# Mutational analysis of an antibody Fv against a planctomycete cupin domain protein

The target is a cupin domain protein from Planctomycetota, or possibly one domain of it: MTERAASPINRASAPTNATPAPNNSTLAAQGSTAAIVNLPSLPGVECPCGIAKRAFADRDETPGTVHLTQISKDAREHYHKEHTEVYVILQCEPDAAIELDGQRTPIQTMTSILIPPGVRHRAIGQMQVLIFCTPNFDPADEYFD

The starting antibody Fv comprises these heavy and light variable domains: VH: EVQLVQSGAEVKKPGASVKVSCKASGYTSTSRYIHWVRQAPGQGLEWMGRISPSSGDTNYAQKFQGRVTMTRDTSISTAYMELSRLRSDDTAVYYCARGKLDYWGQGTLVTVSS VL: QSVLTQPPSVSEAPRQRVTISCSGSSSDFRFLEIHWYQQLPGKAPKLLIYYNGQRRAGVSDRFSGSKSGTSASLAISGLQSEDEADYYCAAWDNSLFGWVFGGGTKLTVL

This is the structural model for those sequences.
Amino acid sequence: MTERAASPINRASAPTNATPAPNNSTLAAQGSTAAIVNLPSLPGVECPCGIAKRAFADRDETPGTVHLTQISKDAREHYHKEHTEVYVILQCEPDAAIELDGQRTPIQTMTSILIPPGVRHRAIGQMQVLIFCTPNFDPADEYFD
Amino acid sequence: EVQLVQSGAEVKKPGASVKVSCKASGYTSTSRYIHWVRQAPGQGLEWMGRISPSSGDTNYAQKFQGRVTMTRDTSISTAYMELSRLRSDDTAVYYCARGKLDYWGQGTLVTVSS
Amino acid sequence: QSVLTQPPSVSEAPRQRVTISCSGSSSDFRFLEIHWYQQLPGKAPKLLIYYNGQRRAGVSDRFSGSKSGTSASLAISGLQSEDEADYYCAAWDNSLFGWVFGGGTKLTVL
Repeated sequence: MTERAASPINRASAPTNATPAPNNSTLAAQGSTAAIVNLPSLPGVECPCGIAKRAFADRDETPGTVHLTQISKDAREHYHKEHTEVYVILQCEPDAAIELDGQRTPIQTMTSILIPPGVRHRAIGQMQVLIFCTPNFDPADEYFD
Repeated sequence: EVQLVQSGAEVKKPGASVKVSCKASGYTSTSRYIHWVRQAPGQGLEWMGRISPSSGDTNYAQKFQGRVTMTRDTSISTAYMELSRLRSDDTAVYYCARGKLDYWGQGTLVTVSS
Repeated sequence: QSVLTQPPSVSEAPRQRVTISCSGSSSDFRFLEIHWYQQLPGKAPKLLIYYNGQRRAGVSDRFSGSKSGTSASLAISGLQSEDEADYYCAAWDNSLFGWVFGGGTKLTVL
């Protein structure tokens, strides 16, 4: 059995004082456009491969969204027609990889991956990924062969 | 100040076609899908399909396959939905909506009566 | 057939709290990202909550959303007469490749 008792990335202590999803009811009324979000404090959205936490999804006109995604199972291969994604691998298991247009490439911590529209992609193995998605994330821009 | 402005109300006879326009402003119109959703009087919301303004690619709900055509003109930031072979149960308010349905047009009433 | 089921109506007194439910099968529903819309009479729907619980900028914090594996809820606290509207849950469904809407819930503030 593969040793995974030290999956500290998945068990890294989330802040005990949860920060609500960003809202700008007070500061936005004063004209502020800046925002600060602690990604681990966001509520997670369950997906087949793991859990995603998405910052700035509540803002209509930001240039993109930032996601902290914990992948616990091999992801399903998919592509986008309108969105570009950049993955930054924060932590991963030793045999983790990324498939890009069917080509599997090993990854390591701090690997950066540019995924333009049309590129079929799939995460292999357990990893924690920081994803920048531009324009703002839209679940309807996800396609499967 | 994102806006989606739709064409005006229409009255049609059964068997005719209707084409509704949706003009986008206040954002880069090619950066978001445009969806079409209708609502019959006193009823709920029903998704009809969507179009990518950048590529022109479309996806239609199965119920409307063969009767609906979605197009766009990027030079005027306008999307179109055409519904053919109208029947009385196509009477509804037709909405366009952007992306994750965050902005909606004001709606276009289409009345189909004999 | 609609994947999302809502009660047809709910009512509650002013200044009280109401919850509107939205449910579906556990296998498909678990992975839907539920949005909530308010539709005032004669108006287009207005997005309140996306991705289960993220409130849109400018929406009152009286509105909140939550989700479990088989059910999602919109909660409205401090009810006001202007909250009378129809409320819809919605999600993009990859298996249908389209937006699905709940049947809608009419809220009455008595």

The site is largely made of loops and is rich in acidic residues. In the starting complex, the heavy chain meets target Asp60, Lys81 and Glu82, the light chain covers target Val45 to Pro48 and Arg54, and both reach the target loop around Ala140. Residues are numbered sequentially along each chain, without a standard antibody scheme. All structures and binding effects described here are computed rather than measured. Each variant is compared with the working design, the best obtained up to that point.

## 1. Light Tyr50Glu

It would seem that light Tyr50Glu leaves predicted affinity for the target lower. The framework tyrosine rests against target Ala57 and Asp58, whereas glutamate keeps only the Asp58 contact. Replacing a broad ring with a carboxylate beside an aspartate probably costs packing and adds repulsion. Tyrosine stays.

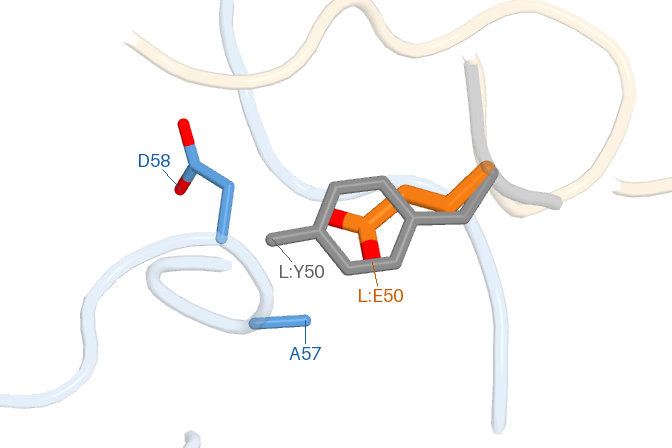
Light Tyr50Glu beside target Ala57 and Asp58, with the old side chain in gray (overlaid on the new pose), the new one in orange and target residues in blue. Throughout, dashed lines are the polar contacts of just the one model drawn; the text goes by what most predictions agree on, which may be fewer bonds.

## 2. Light Trp92Asn

When light Trp92Asn is introduced, the modelled complex is far weaker. This CDR-L3 tryptophan lies against target Pro139 and Ala140, and with asparagine the binder can no longer be placed reliably. A small amide presumably cannot replace the nonpolar face that an indole offers to proline. The mutation is discarded.

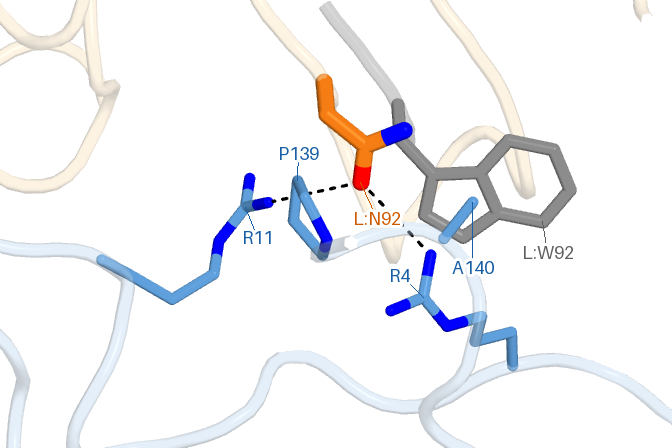
Light Trp92Asn, shown with target Pro139 and Ala140.

## 3. Heavy Tyr103His and light Arg30Trp

Bearing heavy Tyr103His and light Arg30Trp, the binder is predicted to bind much less strongly. In CDR-H3, histidine preserves the tyrosine's hydrogen bond to target Asp60 but not its packing. In CDR-L1, tryptophan still touches target Glu46 but cannot form the arginine's salt bridge. The binder also shifts, and heavy Tyr33 loses its hydrogen bond to target Tyr143. The missing charge pair is a plausible cause, though neither mutation is tested alone. Neither is kept.

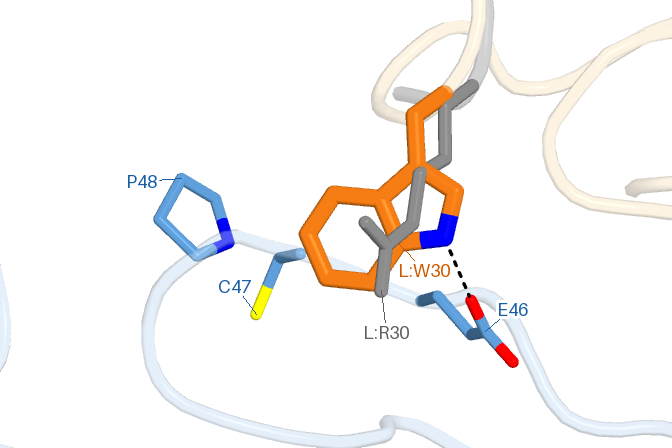
Light Arg30Trp near target Glu46, Cys47 and Pro48.

## 4. Heavy Gly99Leu and light Phe31Tyr

Judged against the working design, heavy Gly99Leu with light Phe31Tyr confers essentially no change in predicted binding. Leucine in CDR-H3 packs against target Asp138, which glycine only grazes, while tyrosine in CDR-L1 covers target Glu46, Cys47 and Pro48 as phenylalanine does. As the pose adjusts, light Trp92 gains a hydrogen bond to the target backbone and heavy Arg50 loses one, so the effects may cancel. The working design stands.

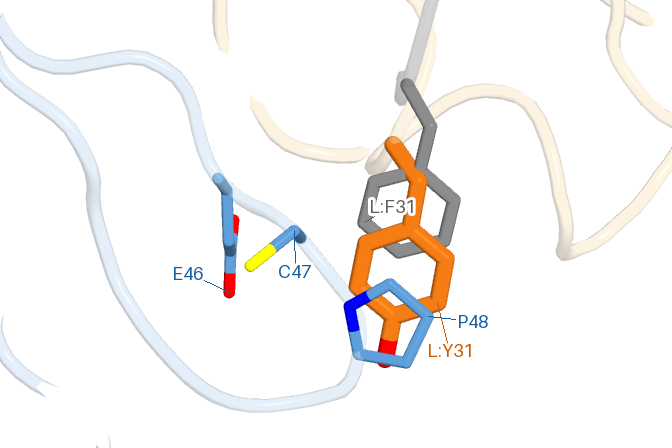
Light Phe31Tyr with target Glu46, Cys47 and Pro48.

## 5. Heavy Tyr33Glu/Ser54Asn/Tyr103Val and light Tyr50Phe

In the variant combining heavy Tyr33Glu/Ser54Asn/Tyr103Val with light Tyr50Phe, the computed association is far weaker than in the working design. No dependable pose emerges, so only the original contacts can be described. Heavy Tyr33, in CDR-H1, packs against target Glu82 and Asp141 and hydrogen-bonds to Asp141 and Tyr143. Heavy Ser54 and Tyr103 hydrogen-bond to target Glu82 and Asp60 respectively, and light Tyr50 covers target Ala57 and Asp58. A glutamate at heavy 33 would face acidic neighbours, making it a likely but unproven culprit. The set is dropped.

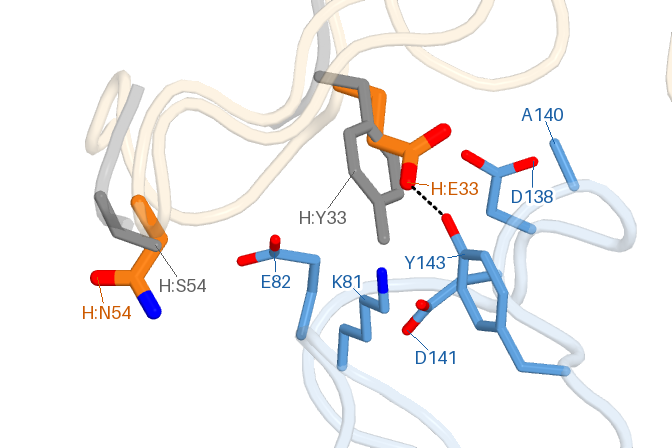
Heavy Tyr33Glu/Ser54Asn with target Lys81, Glu82, Asp141 and Tyr143.

## 6. Heavy Tyr27Asn and light Phe97Leu

The binder is next modified through heavy Tyr27Asn and light Phe97Leu, and its predicted affinity holds roughly steady. The CDR-H1 tyrosine has no consistent target contact, and asparagine merely brushes target Glu61. In CDR-L3, leucine gives up the phenylalanine's packing against target Tyr143 and only skims Glu142 in a shifted pose. That aromatic contact appears dispensable in this combination, but the pair is not adopted.

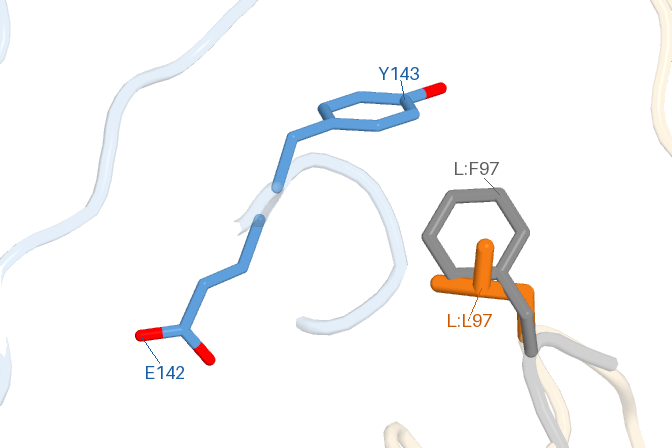
Light Phe97Leu beside target Glu142 and Tyr143.

## 7. Heavy Ser54Asp

Heavy Ser54Asp appears to leave computed affinity lower. The CDR-H2 serine hydrogen-bonds to target Glu82, whereas aspartate brings a negative charge close to that carboxylate, and the binder moves. Trading a hydrogen-bond donor for a repelling group probably explains the loss, and serine remains.

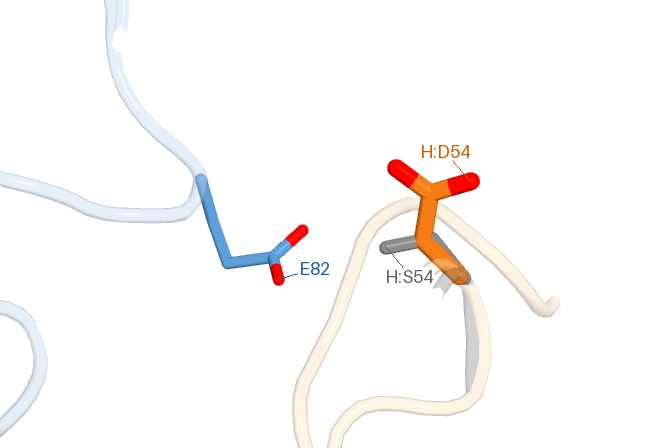
Heavy Ser54Asp next to target Glu82.

## 8. Heavy Asp57Glu

With heavy Asp57Glu introduced, the modelled complex is tighter. Both acids form a salt bridge from CDR-H2 to target Lys81, but the longer glutamate also packs against the lysine. The pose shifts, adding hydrogen bonds from heavy Arg98 and Lys100 to the backbone of target Asp60 and Phe137 respectively, and a contact between heavy Val2 and target Glu61. The extra methylene may let the binder settle better while preserving the charge pair. This variant becomes the working design.

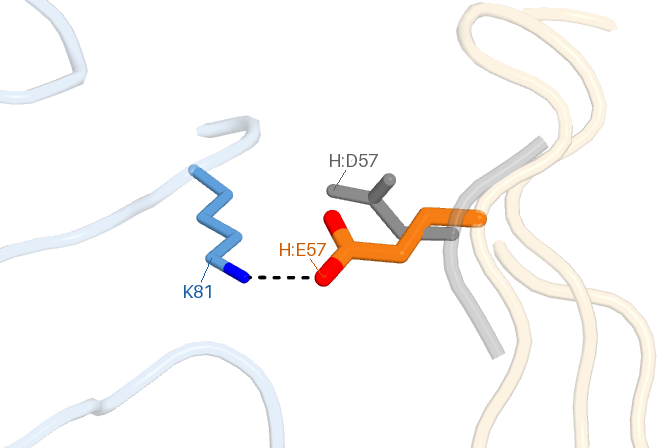
Heavy Asp57Glu with target Lys81.

## 9. Heavy Ser54Arg/Lys100Ile

Carrying heavy Ser54Arg/Lys100Ile, the binder is expected to bind more strongly. Arginine replaces the serine's hydrogen bond to target Glu82 with a salt bridge and also reaches the backbone of Lys81. In CDR-H3, isoleucine surrenders the lysine's hydrogen bonds to the backbone of target Ala57 and Phe137, and only lightly contacts Asp138 and Pro139.

In the altered pose, heavy Arg32 pairs with target Asp60 and packs against Asn136, while heavy Arg98 loses its bonds to target Asp60 and Glu61. A benefit from positive charge at heavy 54 would agree with variant 7, but the two mutations cannot be separated. Both are carried forward.

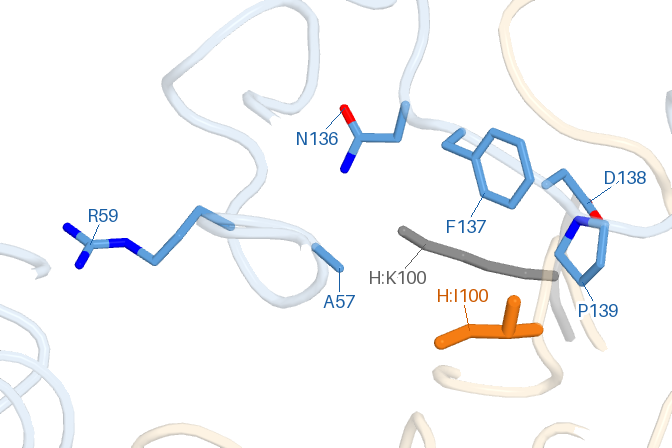
Heavy Lys100Ile with target Ala57, Phe137, Asp138 and Pro139.

## 10. Heavy Arg32Leu

Relative to the working design, heavy Arg32Leu confers greatly diminished predicted binding. Leucine at this CDR-H1 position loses the salt bridge to target Asp60 and scarcely reaches Asn136. Light Tyr51 also loses a hydrogen bond to the backbone of target Phe137. The cost may reflect both removing a charge pair in use in this pose and placing a nonpolar group in polar surroundings. Arginine is retained.

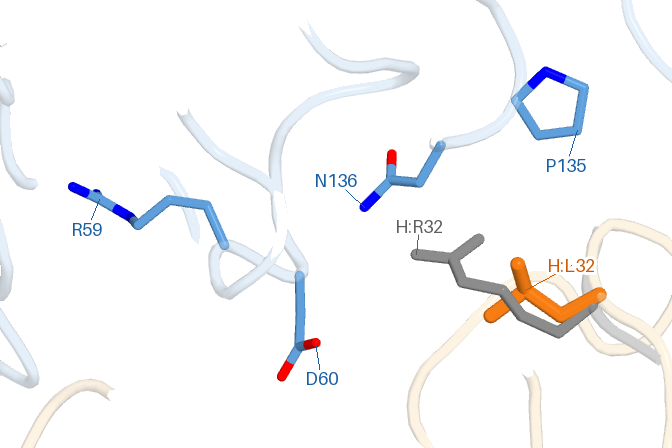
Heavy Arg32Leu near target Asp60 and Asn136.

## 11. Heavy Ser52Gly/Ile100Val and light Tyr51Ser/Arg56Thr

In the heavy Ser52Gly/Ile100Val, light Tyr51Ser/Arg56Thr variant, the modelled interaction is weaker than in the working design. Glycine removes a CDR-H2 hydrogen bond to target Glu82, although valine packs against target Pro139. In CDR-L2, serine forfeits the tyrosine's packing against target Val45, Arg54 and Ala57 and its hydrogen bond to the Phe137 backbone. Threonine loses only a marginal contact with target Asp58. The binder shifts, breaking the salt bridge from heavy Arg54 to target Glu82. The missing ring and the weakened hold on Glu82 could both contribute, and none of these mutations is kept.

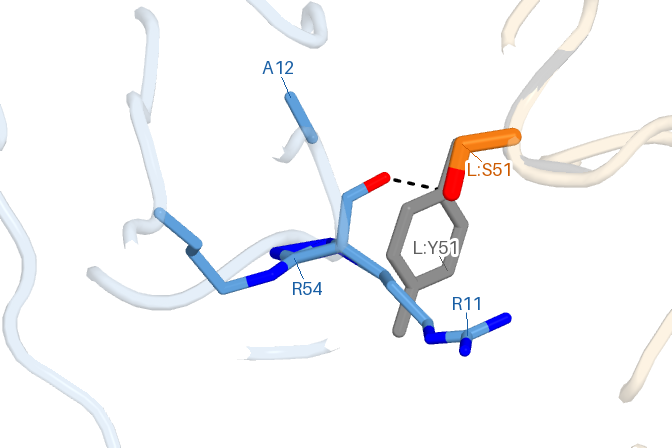
Light Tyr51Ser with target Arg54, the old binder overlaid on the new pose.

## 12. Heavy Ser31Asp and light Phe31Tyr/Asn52Asp/Gln54Asn

Modified through heavy Ser31Asp and light Phe31Tyr/Asn52Asp/Gln54Asn, the binder rises in predicted affinity. Heavy Asp31, in CDR-H1, keeps the serine's contact with target Pro135, though it lies near the like charge of Glu61. Light Tyr31 preserves the packing over target Glu46 to Pro48. In CDR-L2, Asp52 trades a hydrogen bond to the target Gly44 backbone for packing against Val45. Light Asn54 still touches target Pro43, loses Leu42, and hydrogen-bonds to the backbone of Pro43 instead of Arg54.

Elsewhere, heavy Ser55 gains a hydrogen bond to target Glu82, and heavy Arg98 and Tyr103 bond to target Asp60 as heavy Arg32 loses its salt bridge there. Heavy Tyr33 and Arg54 also lose hydrogen bonds. These mixed changes do not clearly explain the gain, and the whole set enters the working design.

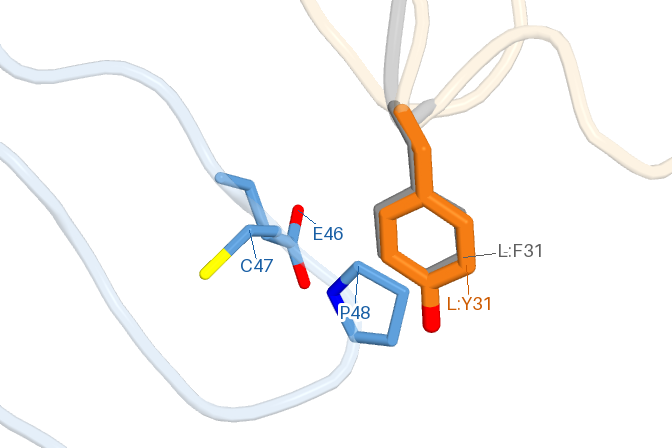
Light Phe31Tyr against target Glu46, Cys47 and Pro48.

## 13. Heavy Arg32Asn

It would seem that heavy Arg32Asn leaves predicted affinity about where it was. Arginine now only packs against target Asn136, and asparagine makes no lasting contact, while heavy Arg98 forms a salt bridge with target Asp60. The contrast with variant 10 may arise because Arg32 has no charge pair left to lose, or because a polar replacement suits the site better than leucine. The working design is unchanged.

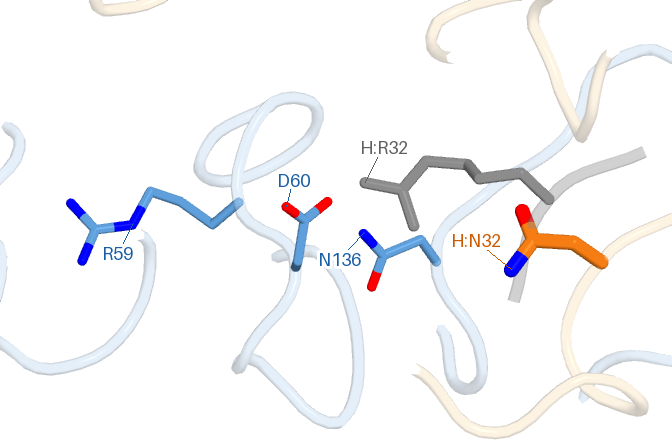
Heavy Arg32Asn near target Asp60 and Asn136.

## 14. Heavy Tyr103Asn

When heavy Tyr103Asn is introduced, the modelled complex is about as tight as before. Asparagine loses the tyrosine's hydrogen bond and packing at target Asp60, while heavy Ile100 gains packing against target Pro139. The tyrosine therefore seems dispensable here, which suggests that its replacement is not the main problem in variants 3 and 5, although the background differs. The mutation is not adopted.

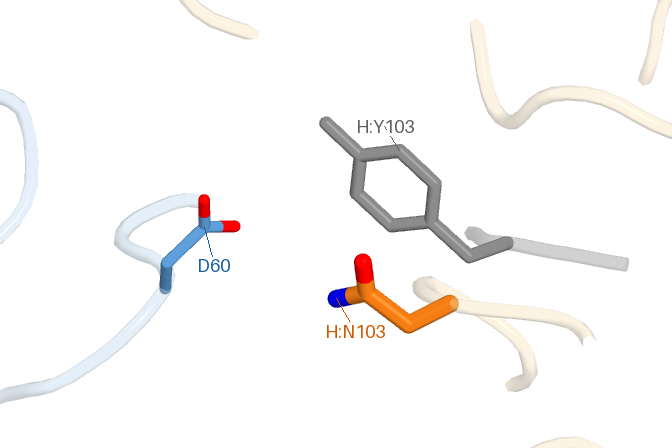
Heavy Tyr103Asn beside target Asp60.

## The final design and the preferences of the target

The best design is variant 12, carrying heavy Ser31Asp/Ser54Arg/Asp57Glu/Lys100Ile and light Phe31Tyr/Asn52Asp/Gln54Asn. It is predicted to bind far better than the starting Fv, and its interface is modelled with confidence.

Its sequences are: VH: EVQLVQSGAEVKKPGASVKVSCKASGYTSTDRYIHWVRQAPGQGLEWMGRISPRSGETNYAQKFQGRVTMTRDTSISTAYMELSRLRSDDTAVYYCARGILDYWGQGTLVTVSS VL: QSVLTQPPSVSEAPRQRVTISCSGSSSDFRYLEIHWYQQLPGKAPKLLIYYDGNRRAGVSDRFSGSKSGTSASLAISGLQSEDEADYYCAAWDNSLFGWVFGGGTKLTVL

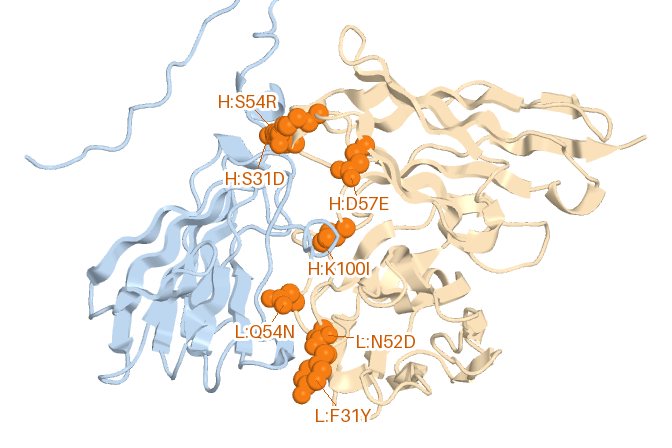
The final complex, with the target in pale blue, the binder in pale orange and side chains that differ from the start as orange spheres.

The predictions favor aromatic packing, most clearly from light Trp92 against target Pro139 and Ala140 and from light Tyr50 against target Ala57 and Asp58. Heavy Tyr33 and light Tyr51 also appear worth preserving, though they are changed only in combinations. Either phenylalanine or tyrosine fits at light 31.

They also favor local charge matching. Target Lys81 is better served by glutamate than aspartate at heavy 57. Target Glu82 suits hydrogen-bond donors at heavy 52, 54 and 55, probably with arginine at 54, and target Glu46 appears to suit arginine at light 30. Heavy 103 tolerates asparagine, as does heavy 32 once its salt bridge to target Asp60 is absent.

The changes to avoid, on these predictions, are acids at heavy 54 or light 50, leucine in place of a salt-bridging heavy Arg32, and a small polar side chain in place of light Trp92.